Client: My target is a transcriptional regulator from Thermodesulfobacteriota, possibly just one domain: MSQRAVEHCIGRLITDDQFRRMAGVSLSRACLQAGIDLTPAEINLLSLLDLGSLAQVSLCLDPGLHRTARRVGQ

My starting design is an 87-residue minibinder: SNKIKKAIKLLAEQFKKFIRKLKKMPSETAKRIAFYFFIVLNAILARLAEESEDPEAKRLLRRAQRALAYYFRRFLESSEEEEEEDE

Here is the predicted structure of the unmutated complex.
Amino acid sequence: MSQRAVEHCIGRLITDDQFRRMAGVSLSRACLQAGIDLTPAEINLLSLLDLGSLAQVSLCLDPGLHRTARRVGQ
Amino acid sequence: SNKIKKAIKLLAEQFKKFIRKLKKMPSETAKRIAFYFFIVLNAILARLAEESEDPEAKRLLRRAQRALAYYFRRFLESSEEEEEEDE
Repeated sequence: MSQRAVEHCIGRLITDDQFRRMAGVSLSRACLQAGIDLTPAEINLLSLLDLGSLAQVSLCLDPGLHRTARRVGQ
Repeated sequence: SNKIKKAIKLLAEQFKKFIRKLKKMPSETAKRIAFYFFIVLNAILARLAEESEDPEAKRLLRRAQRALAYYFRRFLESSEEEEEEDE
């Protein structure tokens, strides 16, 4: 079941600027490098997300949220 | 707190926009993806509400969670109507 993988991917797209930038080039490659195992169907559907809009969300979030989401070992 | 209000608006708009796209590609996978997106957004909103010291911000974040649940329920109802309708 890839529920955790999908939730992980979406969370990273919203909170992790580096992951999101890589996903803008290739979501499949970004997931591969992050160890997130998604099916082709899941990748196709998640590619419908507007990454530019998610980047604007990240800019509106306080730096504290980025620090909280960014833990040692992540 | 202006940043939180903007984030809420952007998250809600992104969810609605994504749901509209998924309605054009109905499938069990699309339902699962919509649900997982809803789960992640609620977790982010809940975390922001827990970390915020502003009671007004907490209330807005909780209201945003209810709005997301409403849109997700409407998505599921739309998918169920398509499955149940026979020609």

How does it sit?

Consultant: Two binder helices form most of the interface. On the first, Phe18 lies against target Leu45, Leu48 and Leu49, Leu10 and Leu11 meet target Val57, and Lys17 pairs with target Asp50. On the second, Ile33, Tyr36, Phe37, Val40 and Ile44 cover a patch including target Val6, Ile10 and Ile14. All structures and binding effects here are computed, and only experiments could confirm them.

Client: What about valine in place of binder Leu11, threonine in place of Ile33 and aspartate in place of Ile39?

Consultant: Together they are computed to be strongly unfavorable, with no reliable pose. Leu11 originally touches target Val57, and Ile33 meets target Val6, Glu42, Leu45 and Leu46. Smaller side chains may loosen that packing, and aspartate may repel target Glu7, but the effects cannot be separated.

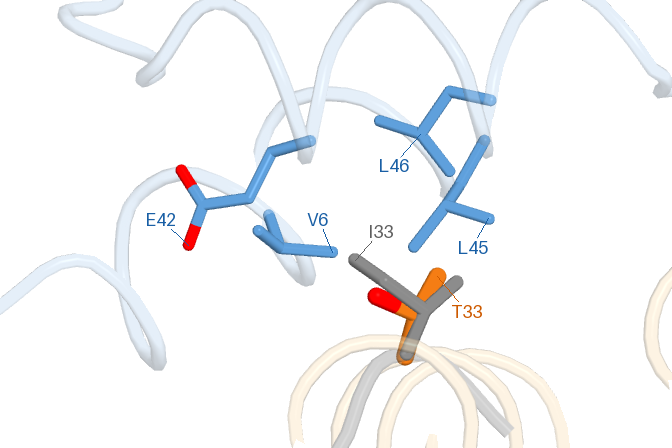
Threonine in place of binder Ile33 near target Val6, Glu42, Leu45 and Leu46, with the old side chain gray, the new orange and the target blue. Each close-up shows one of several predicted models, with close polar atoms joined by dashes; some don't hold up in repeat predictions, and the text doesn't count them.

Client: Glutamine in place of binder Phe18?

Consultant: That is computed to be highly unfavorable, and the binder finds no convincing position. A polar amide is probably a poor substitute for a ring against three target leucines.

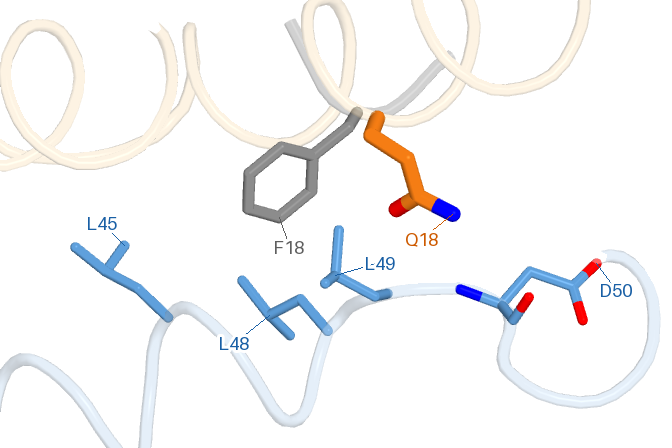
Glutamine in place of binder Phe18, with target Leu45, Leu48, Leu49 and Asp50.

Client: Alanine in place of binder Val40?

Consultant: This variant is computed to be very unfavorable, with no dependable pose. Valine rests against target Glu7 and Ile10, and losing two methyl groups likely leaves a gap.

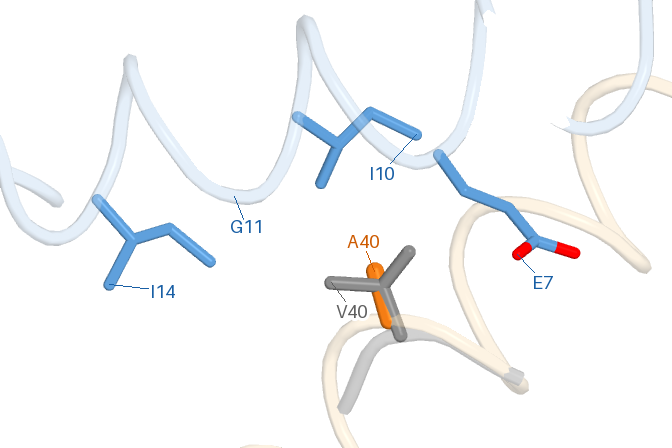
Alanine in place of binder Val40, with target Glu7, Ile10, Gly11 and Ile14.

Client: Aspartate in place of Met25, in the binder's loop?

Consultant: It is computed to be about neutral. Methionine's contact with target Leu45 disappears, as does binder Leu22's, suggesting that both are dispensable. The starting design remains the incumbent.

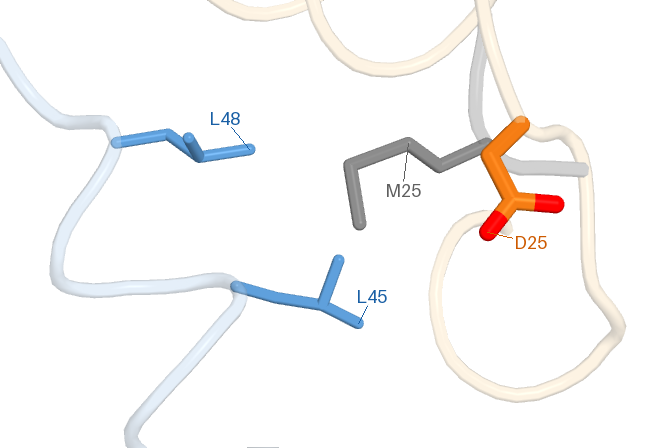
Aspartate in place of binder Met25, with target Leu45 and Leu48.

Client: Alanine in place of binder Ile39?

Consultant: The computed effect is negligible. Both side chains only graze target Glu7, so there seems little to lose.

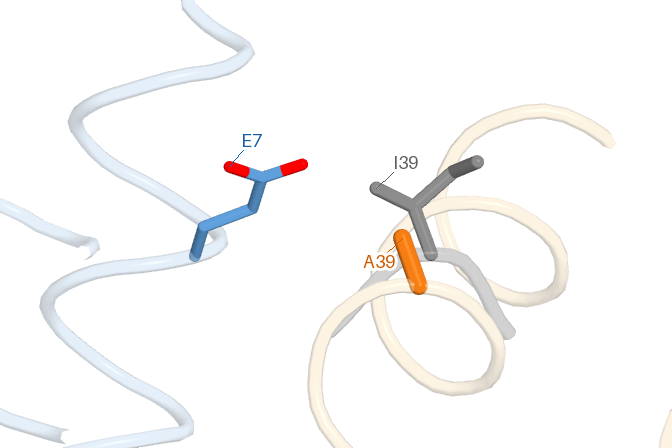
Alanine in place of binder Ile39, with target Glu7.

Client: Alanine in place of binder Phe18?

Consultant: The edit is computed to be severely unfavorable, leaving the pose uncertain. Alanine is nonpolar but tiny, so covering target Leu45, Leu48 and Leu49 apparently takes bulk too.

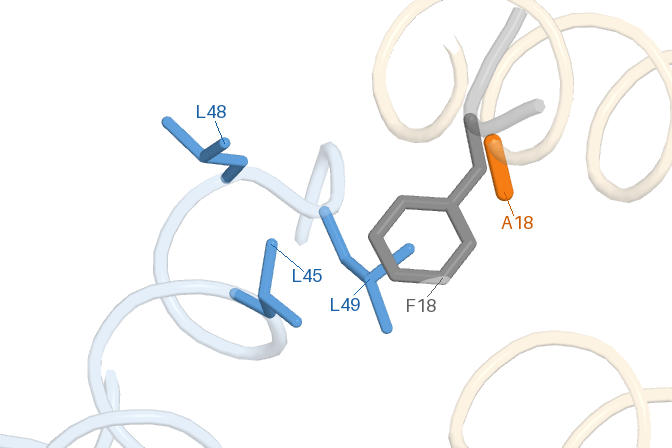
Alanine in place of binder Phe18, with target Leu45, Leu48 and Leu49.

Client: Aspartate in place of binder Glu51?

Consultant: That is computed to be essentially neutral. Glutamate skims target Leu65 and Thr68, while the shorter aspartate keeps the charge and skims only Leu65.

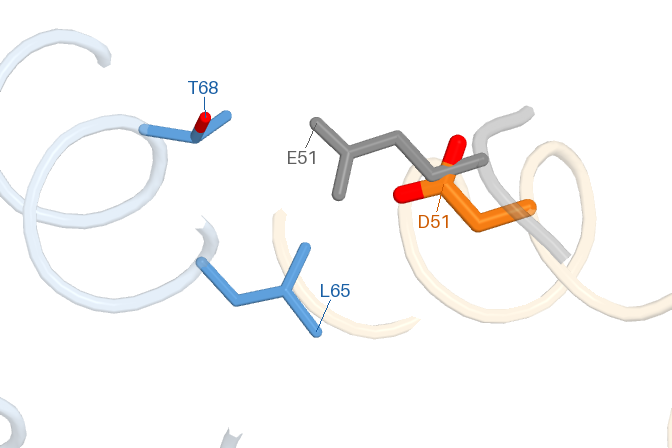
Aspartate in place of binder Glu51, with target Leu65 and Thr68.

Client: Alanine in place of binder Tyr36?

Consultant: This is computed to be favorable, and the variant becomes the incumbent. Tyrosine touches target Gln3, Val6 and Glu7, and alanine keeps the last two. Binder Gln14 also loses target Leu54, and binder Ile33 loses target Val6. Lost contacts do not explain a gain, though the ring may crowd this target helix.

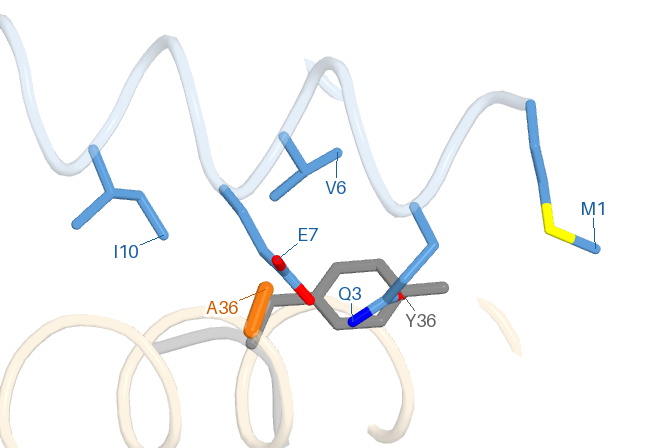
Alanine in place of binder Tyr36, with target Met1, Gln3, Val6, Glu7 and Ile10.

Client: Glutamate in place of binder Gln14, histidine in place of Met25 and arginine in place of Tyr70?

Consultant: The set is computed to be favorable, so all three join Ala36 in the incumbent. Glu14 keeps the hydrogen bond to target Ser53, adds one to the backbone of target Asp50 and touches target Leu54. Binder Lys17 also bonds to target Ser53. This network may outweigh having two acids close together, but no edit earns individual credit. His25 touches target Leu45 as methionine does, and position 70 makes no lasting target contact either way.

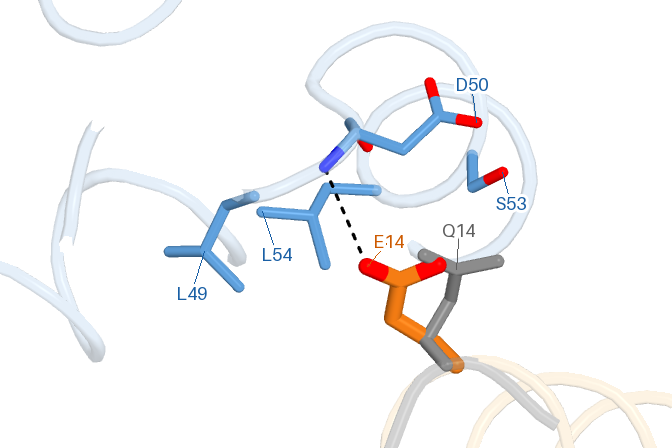
Glutamate in place of binder Gln14, with target Leu49, Asp50, Ser53 and Leu54.

Client: Leucine in place of binder Thr29?

Consultant: Leucine is computed to be favorable and enters the incumbent. Both residues meet target Ala41, Glu42 and Leu45, but a larger, nonpolar side chain plausibly covers them better. Binder Ala36 loses its contact with target Glu7.

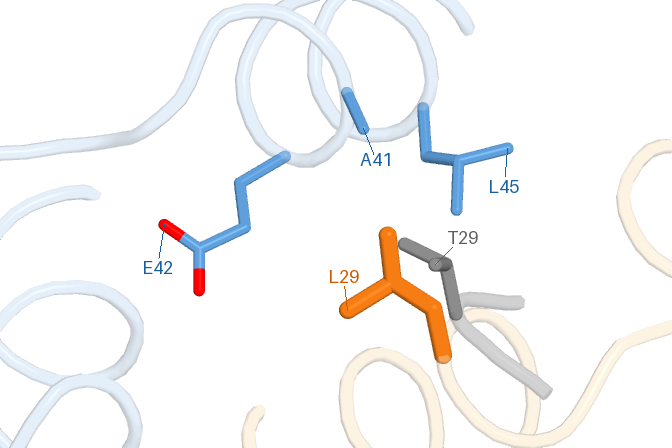
Leucine in place of binder Thr29, with target Ala41, Glu42 and Leu45.

Client: Methionine in place of binder Lys3, tyrosine in place of Lys6 and methionine in place of Leu41?

Consultant: That combination is computed to be unfavorable. Met3 presses more closely on target Cys60, Tyr6 keeps lysine's contact there, and Met41 loses a faint touch on target Ile14. These small shifts offer no clear explanation.

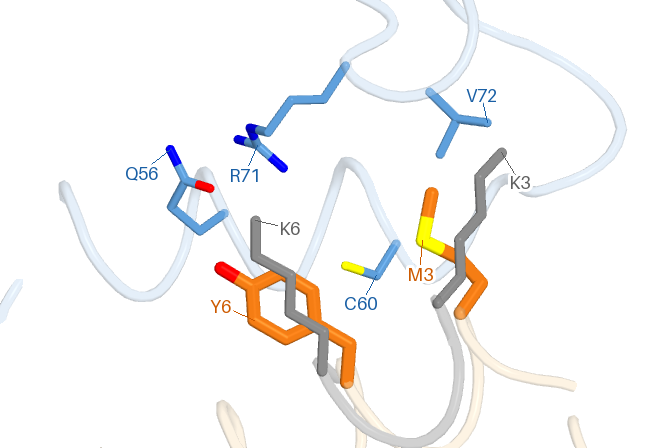
Tyrosine in place of binder Lys6 and methionine in place of Lys3, with target Gln56, Cys60, Arg71 and Val72.

Client: Phenylalanine in place of binder Leu29, valine in place of Ala30 and valine in place of Ile33?

Consultant: Against the incumbent, they are computed to be unfavorable. Positions 29 and 30 keep their partners, but Val33 retains only target Leu45, losing Val6, Glu42 and Leu46. Shorter reach is a plausible cause, though crowding by the other edits could contribute.

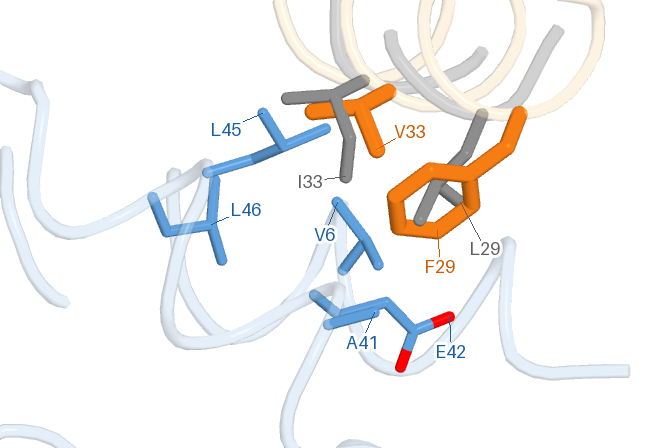
Phenylalanine in place of binder Leu29 and valine in place of Ile33, with target Val6, Ala41, Glu42, Leu45 and Leu46.

Client: Glutamine in place of binder Phe18, valine in place of Leu29 and glycine in place of Leu41?

Consultant: This variant is computed to be strongly unfavorable. Gln18 trades the target leucines for hydrogen bonds to target Ser53 and the Asp50 backbone, which binder Glu14 releases. Val29 keeps its partners, while Gly41 loses target Ile14 and may weaken the binder helix. Glutamine's earlier result alone makes it a likely contributor.

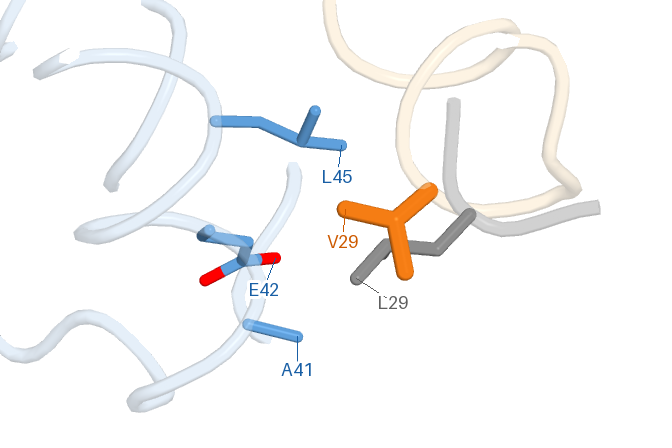
Valine in place of binder Leu29, with target Ala41, Glu42 and Leu45.

Client: Arginine in place of binder Ala43?

Consultant: It is computed to be roughly neutral, so alanine stays. Arginine forms a salt bridge with target Glu7 where alanine makes no steady contact. The cost of shedding water and fixing a flexible side chain may cancel the attraction.

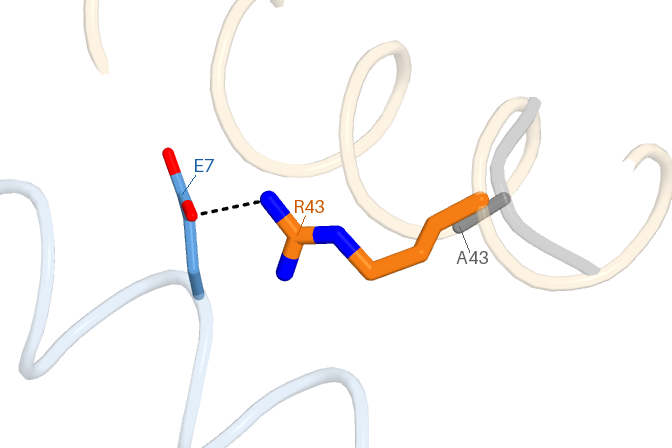
Arginine in place of binder Ala43, with target Glu7.

Client: Serine in place of binder Ile4?

Consultant: Serine is computed to be unfavorable. Neither residue makes a sustained target contact, so the cause may lie in the binder's own packing or helix stability.

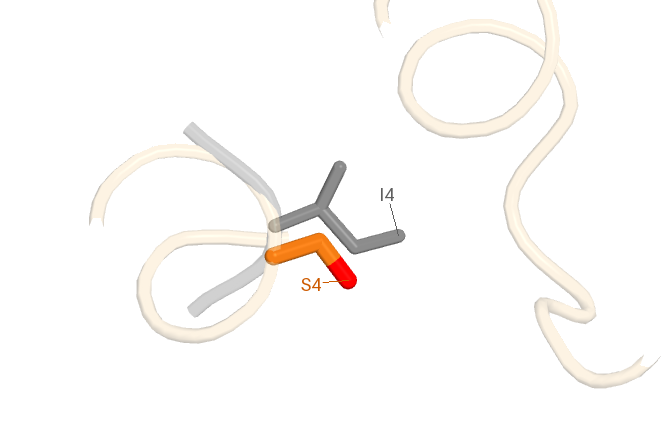
Serine in place of binder Ile4, with no target residue close enough to draw.

Client: Alanine in place of Phe18, now in the incumbent?

Consultant: Here too it is computed to be highly unfavorable. A pose emerges, but alanine merely brushes target Leu49, losing Leu45 and Leu48, and binder Glu14 lets go of target Asp50. Binder His25 reaches target Leu48, apparently without compensating for the ring.

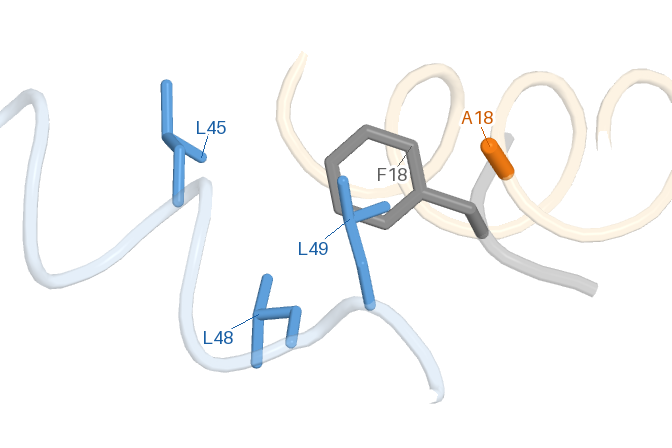
Alanine in place of binder Phe18, with target Leu45, Leu48 and Leu49.

Client: Leucine in place of binder Phe18, valine in place of Leu29 and methionine in place of Ala36?

Consultant: Jointly they are computed to be very unfavorable, with no trustworthy pose. They shrink two side chains that meet target Leu45 and restore bulk beside target Val6. Any of these could matter, so leucine's own effect at 18 is unresolved.

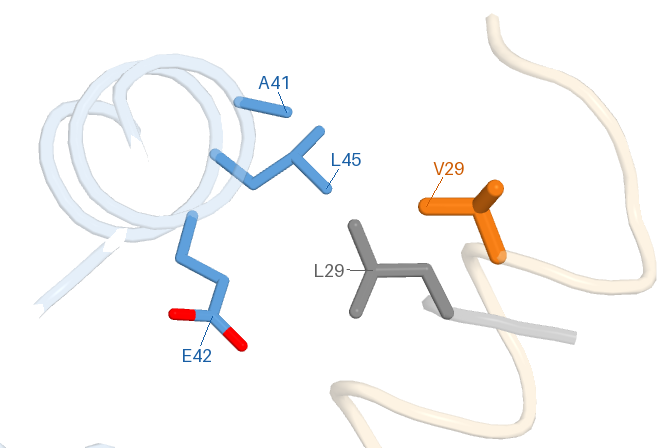
Valine in place of binder Leu29, with target Ala41, Glu42 and Leu45.

Client: Asparagine in place of binder Ile39?

Consultant: The computed result is practically unchanged, and isoleucine stays. Packing against target Glu7 gives way to a hydrogen bond with it. As with alanine, the position seems tolerant.

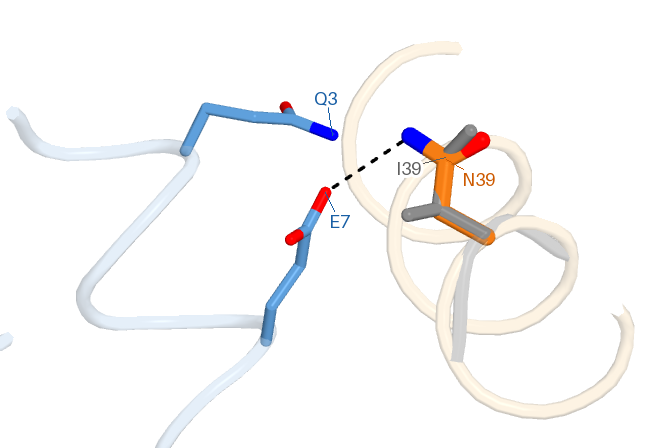
Asparagine in place of binder Ile39, with target Gln3 and Glu7.

Client: Arginine in place of binder Lys6, phenylalanine in place of Ile39 and methionine in place of Leu41?

Consultant: These are computed to be unfavorable together. Arg6 still meets target Cys60 and Phe39 target Glu7, while Met41 loses target Ile14. New contacts, from binder Arg32 to target Gln3 and binder Ala43 to target Val72, leave the decline unexplained.

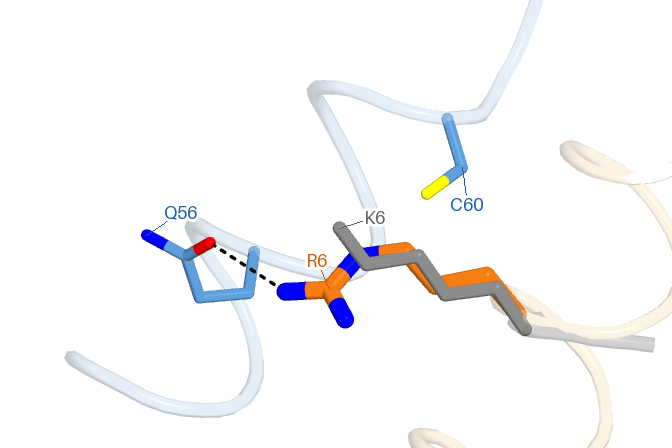
Arginine in place of binder Lys6, with target Gln56 and Cys60.

Client: Which design comes out best overall?

Consultant: The incumbent carrying Glu14, His25, Leu29, Ala36 and Arg70, which has a confidently modelled interface and is computed to be far more favorable than the start: SNKIKKAIKLLAEEFKKFIRKLKKHPSELAKRIAFAFFIVLNAILARLAEESEDPEAKRLLRRAQRALARYFRRFLESSEEEEEEDE

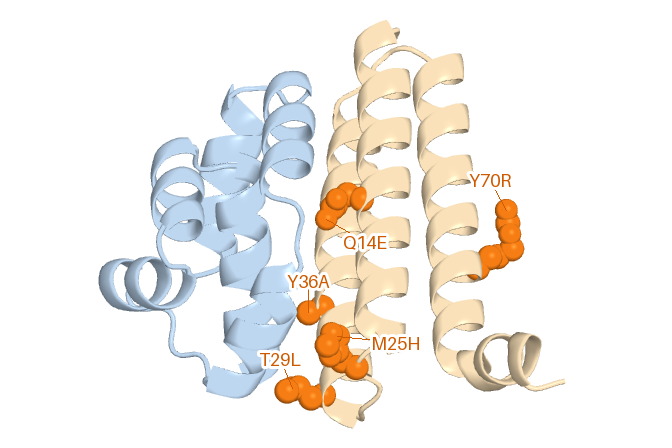
The final complex, with the target pale blue, the binder pale orange and side chains that differ from the start as orange spheres.

Client: What does this target want from a binder?

Consultant: The predictions favor closely fitted nonpolar side chains: phenylalanine at binder position 18 over target Leu45, Leu48 and Leu49, valine at 40 against target Ile10, leucine at 29 beside target Leu45, and a small alanine at 36 against target Val6. Isoleucine at 33 and the polar network joining binder Glu14 and Lys17 to target Asp50 and Ser53 look worth keeping, though that evidence comes from combined edits. Binder positions 25, 39 and 51 tolerate the single edits tried, and extra polar bonds to target Glu7 bring no predicted gain. The predictions argue against small or polar residues at 18, trimming Val40, tyrosine at 36, and serine at 4, even though that position lies off the interface.